# Design review: a nanobody against archaeal translation initiation factor 2 subunit beta

Target sequence: MEYSRMLERAYMSLPKESLTKERFQMPAVDSMIQGSKTLVRNFDQLLKAMERTEEHVCKFLTKEFGTAVSPDKGKLVLNGKFGLIQVTHAFESYLKQYVLCHECGKPDTHIMGEHGVKMLKCQACGAMSPVRKL

Starting nanobody (VHH) sequence: DVQLVESGGGLVQPGGSLRLSCAASESISGIKQMAWYRQGPGEQRELVAVIQNNGRGHYADSVKGRFTISRDNAKNMVYLLMSNLRPEDTAVYYCNRALFGPWGQGTQVTVSS

In silico complex, binder last:
């Protein structure tokens, strides 16, 4: 009886998911191959939507593509020819690993911690989960 | 806020064809990219195809040569023509204009072996 009431209370205290989930939108990646390089034209919009630092995202992308990445005035230059699907996959992988809560899937998160241990803290459900250090 | 409604799914035999439709509630002519995603049983959602405003399509390797994405800006429609369907194409298919954001109900495609 008391255990059932605890589960019912936890269930009833869940936030209204429809409003929160429906308002978050991550814009599509806008990239093009330009000569021997690839330009992500809306990098500043992607950073703003994810609420992540340029440094952290660029470090991830350097590992993901195995080549230099250079931010330039709201855009990102990848040193190599990478198709739109490939670039999109990289940002999707970043979202899943470092932005979306591993418990509830909501994007209301931030990275915290030091000394080589990084955690993803979710403001929506309160979960904390470890993330891979870059 | 553009509402997107997927349709055209169904049960089909291997080697068969289907055309999926994505109806938009507002004009899509100003939207640079529209996409189809899919999510199979127990799998994560994956990008299948992208259509740019200039009509250029981009495809995941798993569907190249079998699927064709198109858009009709006058009718506010995006299509996915699927040919030579395989059991691994079984999934709920979603259209979207965003990398992540609200997803519609999707349309179920089932390819029975």
């Amino acid at each position: 009886m008391e255990y059932s009431r605890m589960l019912e209370r936890a269930y009833m205290s869940l936030p209204k998911e429809s409003l929160t989930k429906e308002r978050f939108q991550m814009p599509a990646v806008d990239s093009m191959i330009q000569g021997s390089k690839t330009l992500v034209r809306n990098f500043d919009q992607l950073l703003k939507a994810m609420e992540r630092t340029e440094e952290h995202v660029c470090k991830f992308l350097t590992k993901e593509f195995g080549t230099a990445v250079s931010p330039d005035k709201g855009k990102l230059v990848l040193n190599g020819k990478f198709g739109l699907i490939q670039v999109t996959h990289a940002f999707e992988s970043y979202l899943k690993q470092y932005v979306l809560c591993h418990e509830c899937g909501k994007p209301d998160t931030h990275i915290m911690g030091e000394h080589g241990v990084k955690m993803l803290k979710c403001q929506a459900c309160g979960a904390m989960s470890p993330v891979r250090k870059l | 806020d553009v509402q997107l409604v997927e349709s055209g799914g169904g049960l089909v035999q291997p080697g068969g064809s289907l055309r999926l439709s994505c109806a938009a509630s507002e004009s899509i002519s100003g939207i640079k990219q529209m996409a189809w995603y899919r999510q199979g049983p127990g799998e994560q959602r994956e990008l299948v195809a992208v259509i740019q405003n200039n009509g250029r399509g981009h495809y995941a390797d798993s569907v190249k040569g079998r699927f064709t994405i198109s858009r009709d800006n006058a009718k506010n429609m995006v299509y996915l023509l699927m040919s030579n369907l395989r059991p691994e194409d079984t999934a709920v298919y979603y259209c979207n204009r965003a990398l992540f954001g609200p997803w519609g109900q999707g349309t179920q495609v089932t390819v029975s072996s």

The target is archaeal translation initiation factor 2 subunit beta, or possibly one domain of it. The site combines a helical face (Leu84, Ile85, Thr88, His89, Phe91, Glu92 and Leu95) with a hydrophobic loop segment (Met26, Pro27, Ala28 and Val29). Numbering is sequential along each chain and follows no antibody scheme.

In the starting design, binder Leu47, Val50 and His58 cover the patch formed by target Leu84, Ile85 and Thr88. From CDR3, binder Leu99 lies between the target's helix and loop, while Phe100 and Pro102 rest against target Phe24 and Gln25, respectively. Binder Gln33 and Gln44 add hydrogen bonds to target Val29 and Lys96.

All structures and outcomes here are computed, and none is confirmed by experiment. Each design is compared with the incumbent, the best design up to that point.

## 1. Leu99Phe

Introduced into the binder, Leu99Phe gives a predicted affinity that is severely compromised. The leucine sits against target Met26, Phe91, Glu92 and Leu95, and its backbone hydrogen-bonds to that of Met26. With phenylalanine, the binder cannot be placed reliably. An aromatic ring is chemically suited to this largely nonpolar pocket, so the difficulty may be fitting it in from this CDR3 conformation. The starting design remains the incumbent.

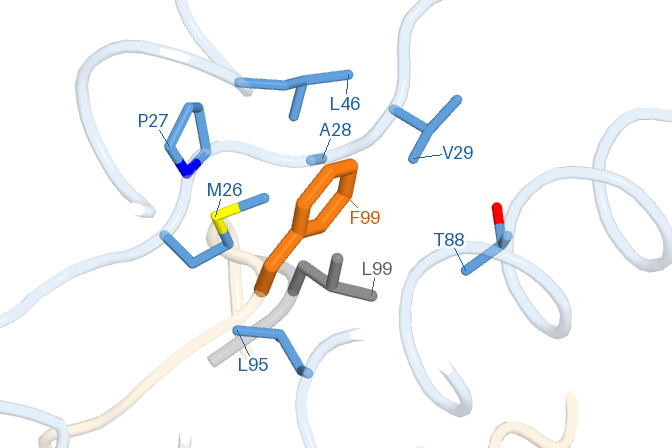
Leu99Phe laid onto the earlier pose, with the old side chain gray, the new one orange, and target residues including Met26, Val29 and Leu95 blue. Dashes in these pictures mark polar contacts in a single prediction; a bond that most other predictions lack is treated as absent in the text.

## 2. Gln33Phe

As a result of Gln33Phe, much of the predicted affinity toward the target is lost. Gln33, in CDR1, hydrogen-bonds to the backbone of target Val29, whereas the mutant has no dependable pose. Phenylalanine has no polar group to offer an exposed backbone, and its bulk may also crowd the target loop. Gln33 stays.

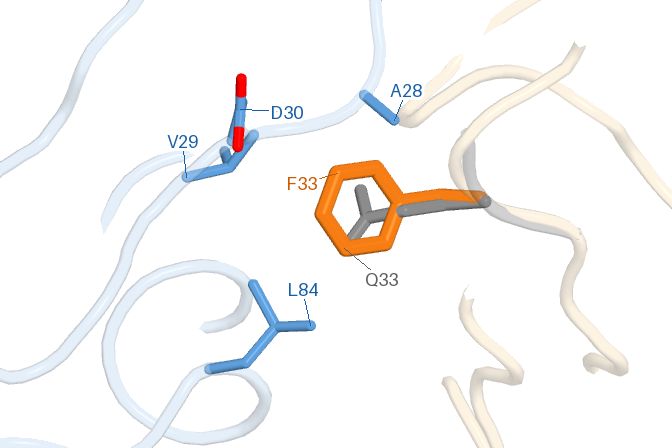
Gln33Phe laid onto the earlier pose, beside target Ala28, Val29, Asp30 and Leu84.

## 3. Val50Leu

For Val50Leu, the computed effect is strongly unfavorable for binding. This CDR2 valine lies against target Leu84, and with leucine no convincing complex emerges. Both residues are hydrophobic, which suggests that the longer, differently branched side chain is a poor fit for the space. The mutation is dropped.

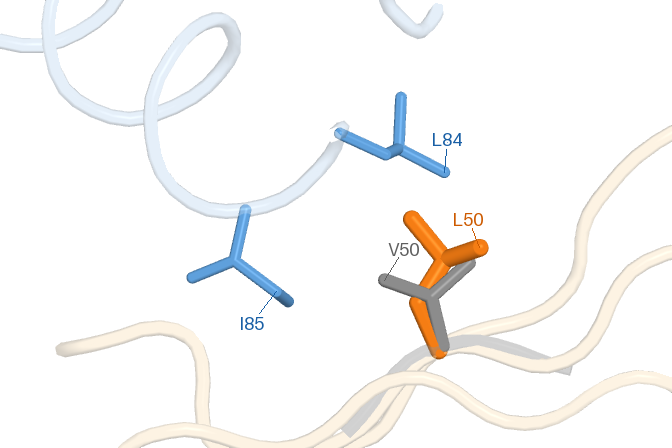
Val50Leu laid onto the earlier pose, with target Leu84 and Ile85.

## 4. Tyr59Gly

Placed in the binder's CDR2, Tyr59Gly sharply reduces the modelled affinity. The tyrosine only grazes target Ile85, yet the glycine variant finds no reliable pose. So slight a contact hardly explains the loss. More plausibly, removing the ring and freeing the backbone unsettles the strand that carries binder His58. Tyr59 is retained.

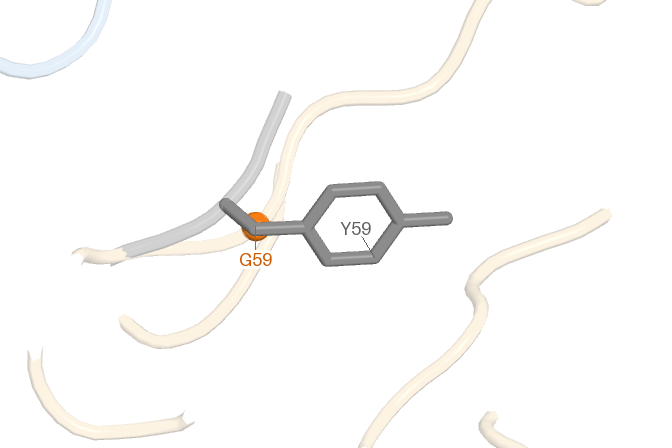
Tyr59Gly laid onto the earlier pose, with no target residue near enough to draw.

## 5. Tyr59Phe

With Tyr59Phe, predicted affinity is neither appreciably gained nor lost. Phenylalanine brushes target Ile85 just as tyrosine does. The mutation removes only the hydroxyl, so that group appears dispensable as long as the ring remains. The incumbent keeps its tyrosine.

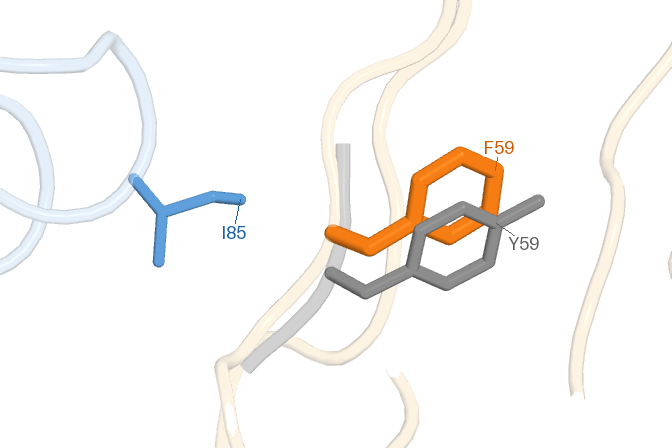
Tyr59Phe beside target Ile85.

## 6. Tyr59Ser

The expected effect of Tyr59Ser on binding is highly unfavorable. The light touch on target Ile85 gives way to a complex that cannot be modelled with confidence. Serine has a hydroxyl but no ring, and it is less flexible than glycine, so the missing ring is the likelier cause of both losses. The incumbent stands.

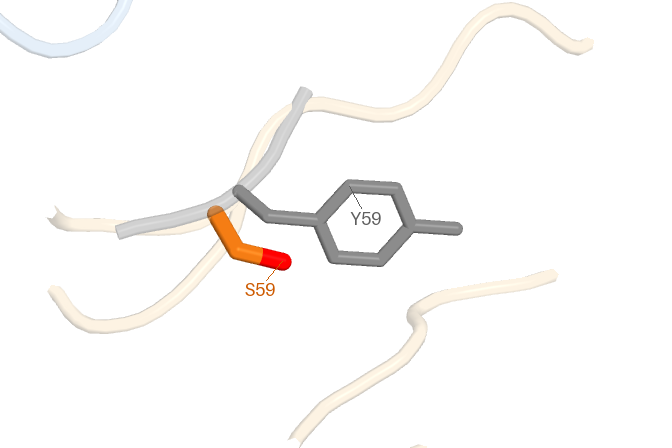
Tyr59Ser, with no target residue close enough to show.

## 7. Phe100Gly

Introduced into CDR3, Phe100Gly gives a lower predicted affinity. Binder Phe100 contacts target Phe24 and Leu100 and shares a backbone hydrogen bond with target Met26, while glycine holds no lasting contact.

The pose shifts, bringing binder Tyr37, Val50 and Leu99 against target Glu92, Ile85 and Thr88, respectively, and Leu99 loses its own backbone bond to target Met26. The new contacts apparently do not repay the lost packing and backbone pairing. The mutation is not kept.

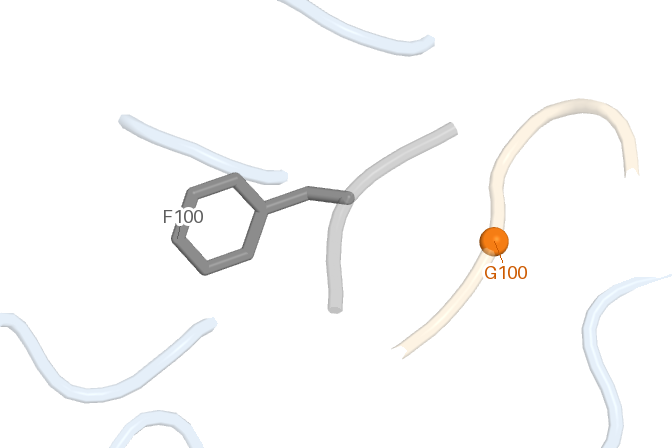
Phe100Gly with the old binder laid onto the new pose and no target residue in drawing range.

## 8. Lys32Gly

As a result of Lys32Gly, computed affinity falls. This CDR1 lysine makes marginal contact with target Asp30, and glycine makes no steady contact at all. The cost may come from losing a weak attraction between opposite charges or from loosening the backbone beside binder Gln33, but the contacts do not settle which. Lys32 stays.

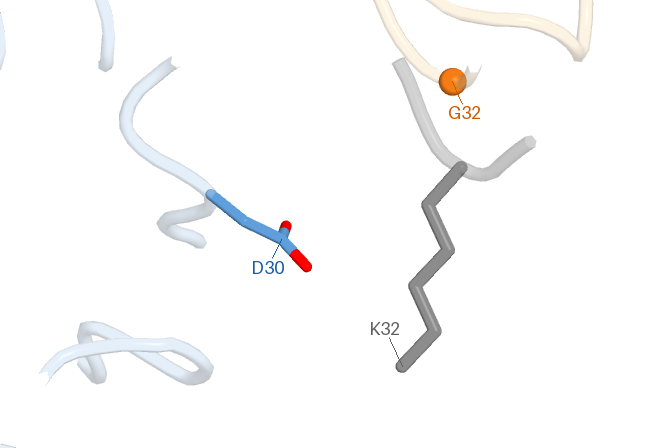
Lys32Gly beside target Asp30.

## 9. Ala98Pro

For Ala98Pro, the predicted effect is favorable for binding. The CDR3 alanine skims target Met26 and Ala28 on the loop, whereas the proline, in a shifted pose, skims Thr88 and Glu92 on the helix.

Binder Tyr37 now meets target Glu92, binder Val50 reaches target Ile85, and the backbone of binder Leu99 trades its hydrogen bond with target Met26 for one with Glu92. Binder Gln44 lets go of target Lys96, and binder Phe100 leaves target Phe24. Proline itself touches little, so it probably acts by constraining CDR3 and seating the binder differently against the helix. This design becomes the incumbent.

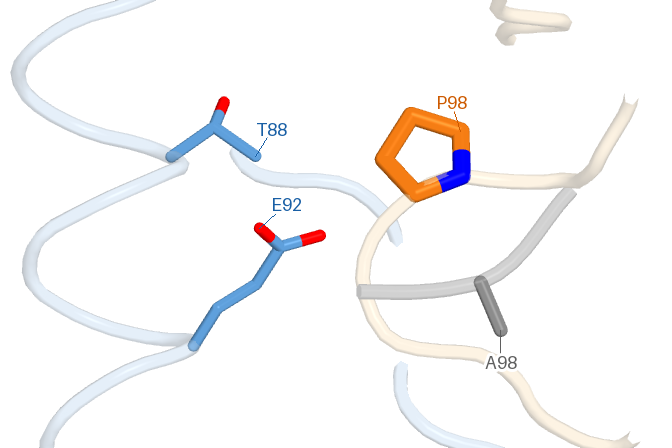
Ala98Pro near target Thr88 and Glu92, with the old binder laid onto the new pose.

## 10. Glu26Trp

Added to the Pro98 incumbent, Glu26Trp leaves the modelled affinity greatly weakened. Binder Glu26, in CDR1, has no stable contact with the target. Tryptophan just reaches target Lys21, and the pose moves. A large nonpolar ring with so little to bury against may disturb CDR1, although the contacts do not explain the size of the loss. The mutation is discarded.

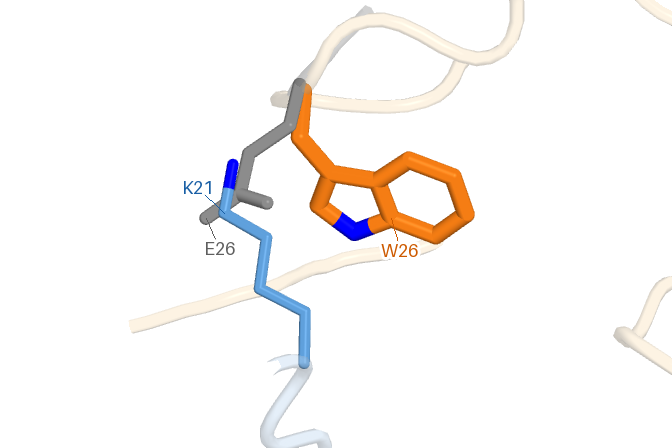
Glu26Trp near target Lys21, with the old binder laid onto the new pose.

## 11. Tyr59Glu

With Tyr59Glu, a great deal of predicted affinity is lost. Glutamate grazes target Ile85 as tyrosine does, but the binder changes position. Glycine, serine and glutamate all lack the ring that phenylalanine preserves, which supports a structural role for an aromatic residue at binder position 59. The incumbent is unchanged.

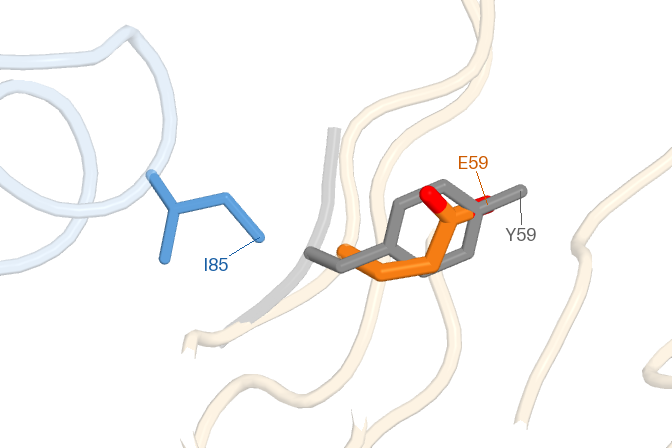
Tyr59Glu near target Ile85, with the old binder laid onto the new pose.

## 12. Leu99Phe

For Leu99Phe, now made alongside Pro98, the computed effect is favorable for binding. Phenylalanine keeps leucine's contacts with target Met26, Phe91, Glu92 and Leu95 and extends to Pro27 and Val29, though the backbone hydrogen bond to Glu92 disappears. Binder His58 also gains contact with target Ile85, and binder Pro98 with target Thr88.

The same mutation is strongly unfavorable in design 1, and the two variants differ only at binder position 98. Proline probably positions CDR3 so that the ring can span the nonpolar space between helix and loop. A rejected side chain can thus merit another test once the neighboring backbone changes. The double mutant becomes the incumbent.

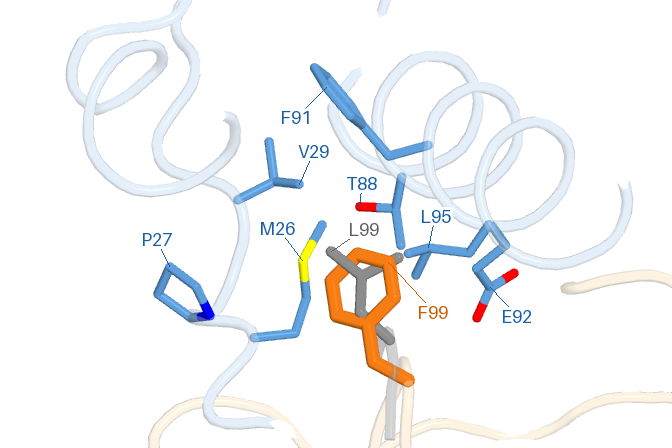
Leu99Phe among target Met26, Pro27, Val29, Thr88, Phe91, Glu92 and Leu95.

## 13. Phe100Leu

Introduced into this incumbent, Phe100Leu compromises the predicted affinity. Binder Phe100 has no persistent target contact at this stage, while leucine settles against target Phe24. The pose shifts: binder Phe99 picks up target Ala28 and Thr88, and binder Pro98 loses Thr88.

Added contacts do not guarantee a better interface. The ring at binder position 100 may help shape CDR3, which would also fit the loss with glycine. Phe100 stays.

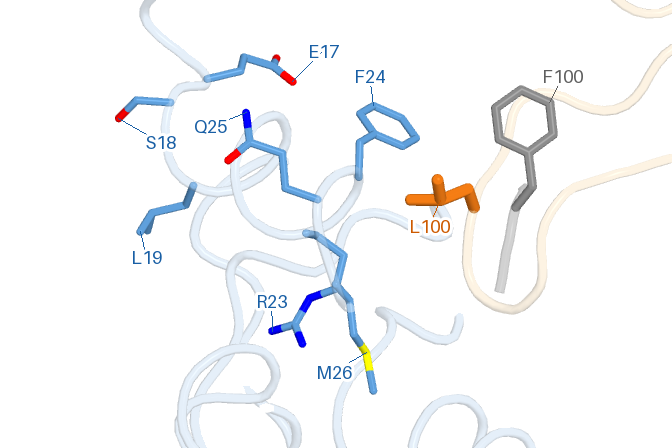
Phe100Leu with target residues including Arg23, Phe24, Gln25 and Met26.

## 14. Ile28Met

After Ile28Met, expected affinity toward the target is essentially unchanged. Neither side chain at this CDR1 position engages the target steadily, so exchanging hydrophobic residues of similar size appears to matter little. The incumbent retains Ile28.

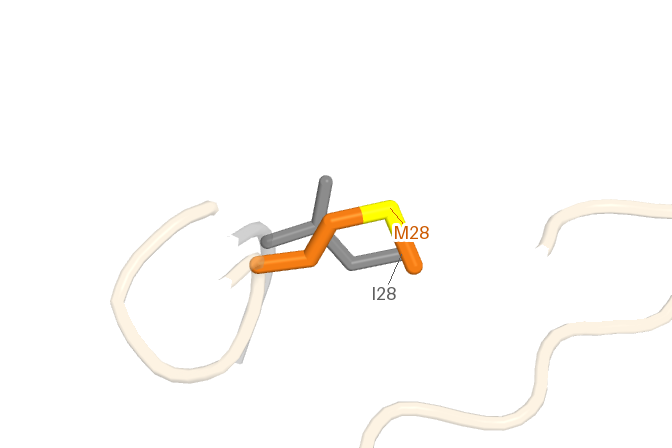
Ile28Met with the old binder laid onto the new pose and no target residue near enough to draw.

## 15. Ser27Pro

The modelled effect of Ser27Pro is about neutral for binding. Neither serine nor proline at this CDR1 position holds a contact with the target. Unlike Pro98, this proline presumably restricts a stretch of backbone that does little to position the interface. It is not carried forward.

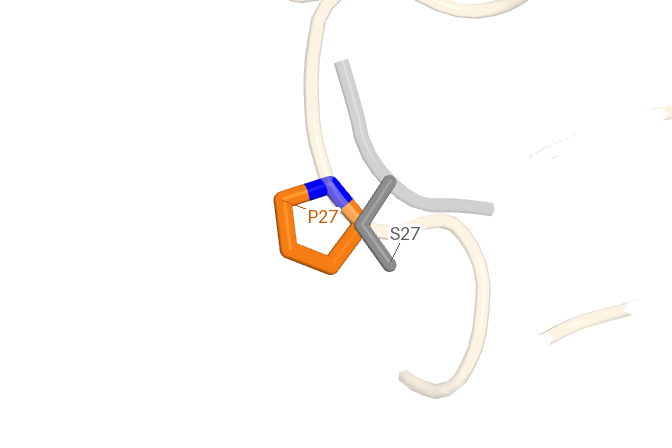
Ser27Pro, with no target residue in drawing range.

## 16. Phe99Val

Placed in the binder, Phe99Val gives a far weaker predicted affinity. Valine still touches target Met26, Glu92 and Leu95 but no longer reaches Pro27, Val29 or Phe91. In the altered pose, the backbone hydrogen bond to target Glu92 returns, binder Phe100 regains target Phe24, and binder Pro98 leaves target Thr88. The recovered interactions seem unable to make up for an underfilled pocket. Phe99 stays.

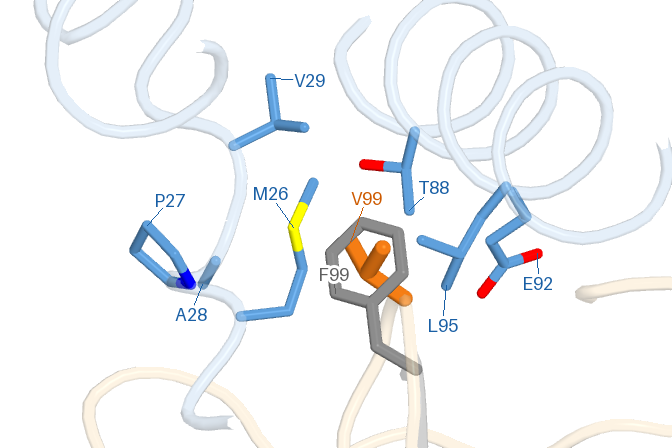
Phe99Val among target Met26, Pro27, Ala28, Val29, Thr88, Glu92 and Leu95.

## 17. Phe99Ala

As a result of Phe99Ala, computed affinity drops steeply. Phenylalanine bridges the target's loop and helix, whereas the alanine variant has no trustworthy pose. A methyl group probably leaves the pocket mostly empty, extending the trend seen with valine. The incumbent holds.

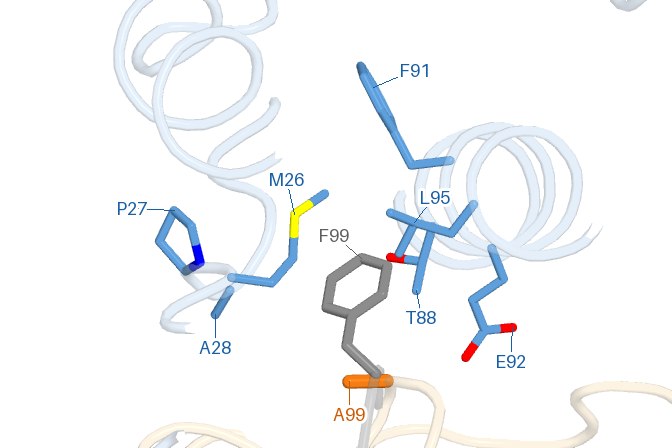
Phe99Ala laid onto the earlier pose, with target residues including Met26, Phe91, Glu92 and Leu95.

## The resulting design

The best design overall is design 12, which carries Ala98Pro and Leu99Phe. It is predicted to bind far better than the starting nanobody, and its interface is modelled with moderate confidence.

Final sequence: DVQLVESGGGLVQPGGSLRLSCAASESISGIKQMAWYRQGPGEQRELVAVIQNNGRGHYADSVKGRFTISRDNAKNMVYLLMSNLRPEDTAVYYCNRPFFGPWGQGTQVTVSS

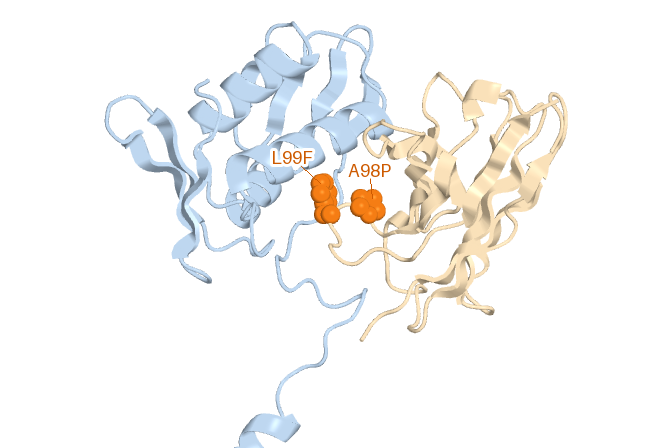
The whole final complex, with the target pale blue, the binder pale orange, and the side chains from Ala98Pro and Leu99Phe as orange spheres.

## What this target wants from a binder

The predictions favor phenylalanine at binder position 99, bridging target Met26, Pro27 and Val29 on the loop and Phe91, Glu92 and Leu95 on the helix. That preference depends on proline at binder position 98, so the two are best kept together.

Around this core, the favored model covers target Leu84, Ile85 and Thr88 with binder Leu47, Val50, Gln52 and His58. Of these, only position 50 is varied, and the compact valine is preferred to leucine in the starting design. Polar side chains supply hydrogen bonds, from binder Gln33 to the backbone of target Val29 and from binder Tyr37, which is untested, to target Glu92.

The predictions also favor keeping an aromatic ring at binder positions 59 and 100 and lysine at 32, even where direct contact is slight. They argue against small side chains at 99, phenylalanine at 33 and tryptophan at 26. Binder positions 27 and 28 tolerate the mutations tried, with no predicted gain in binding.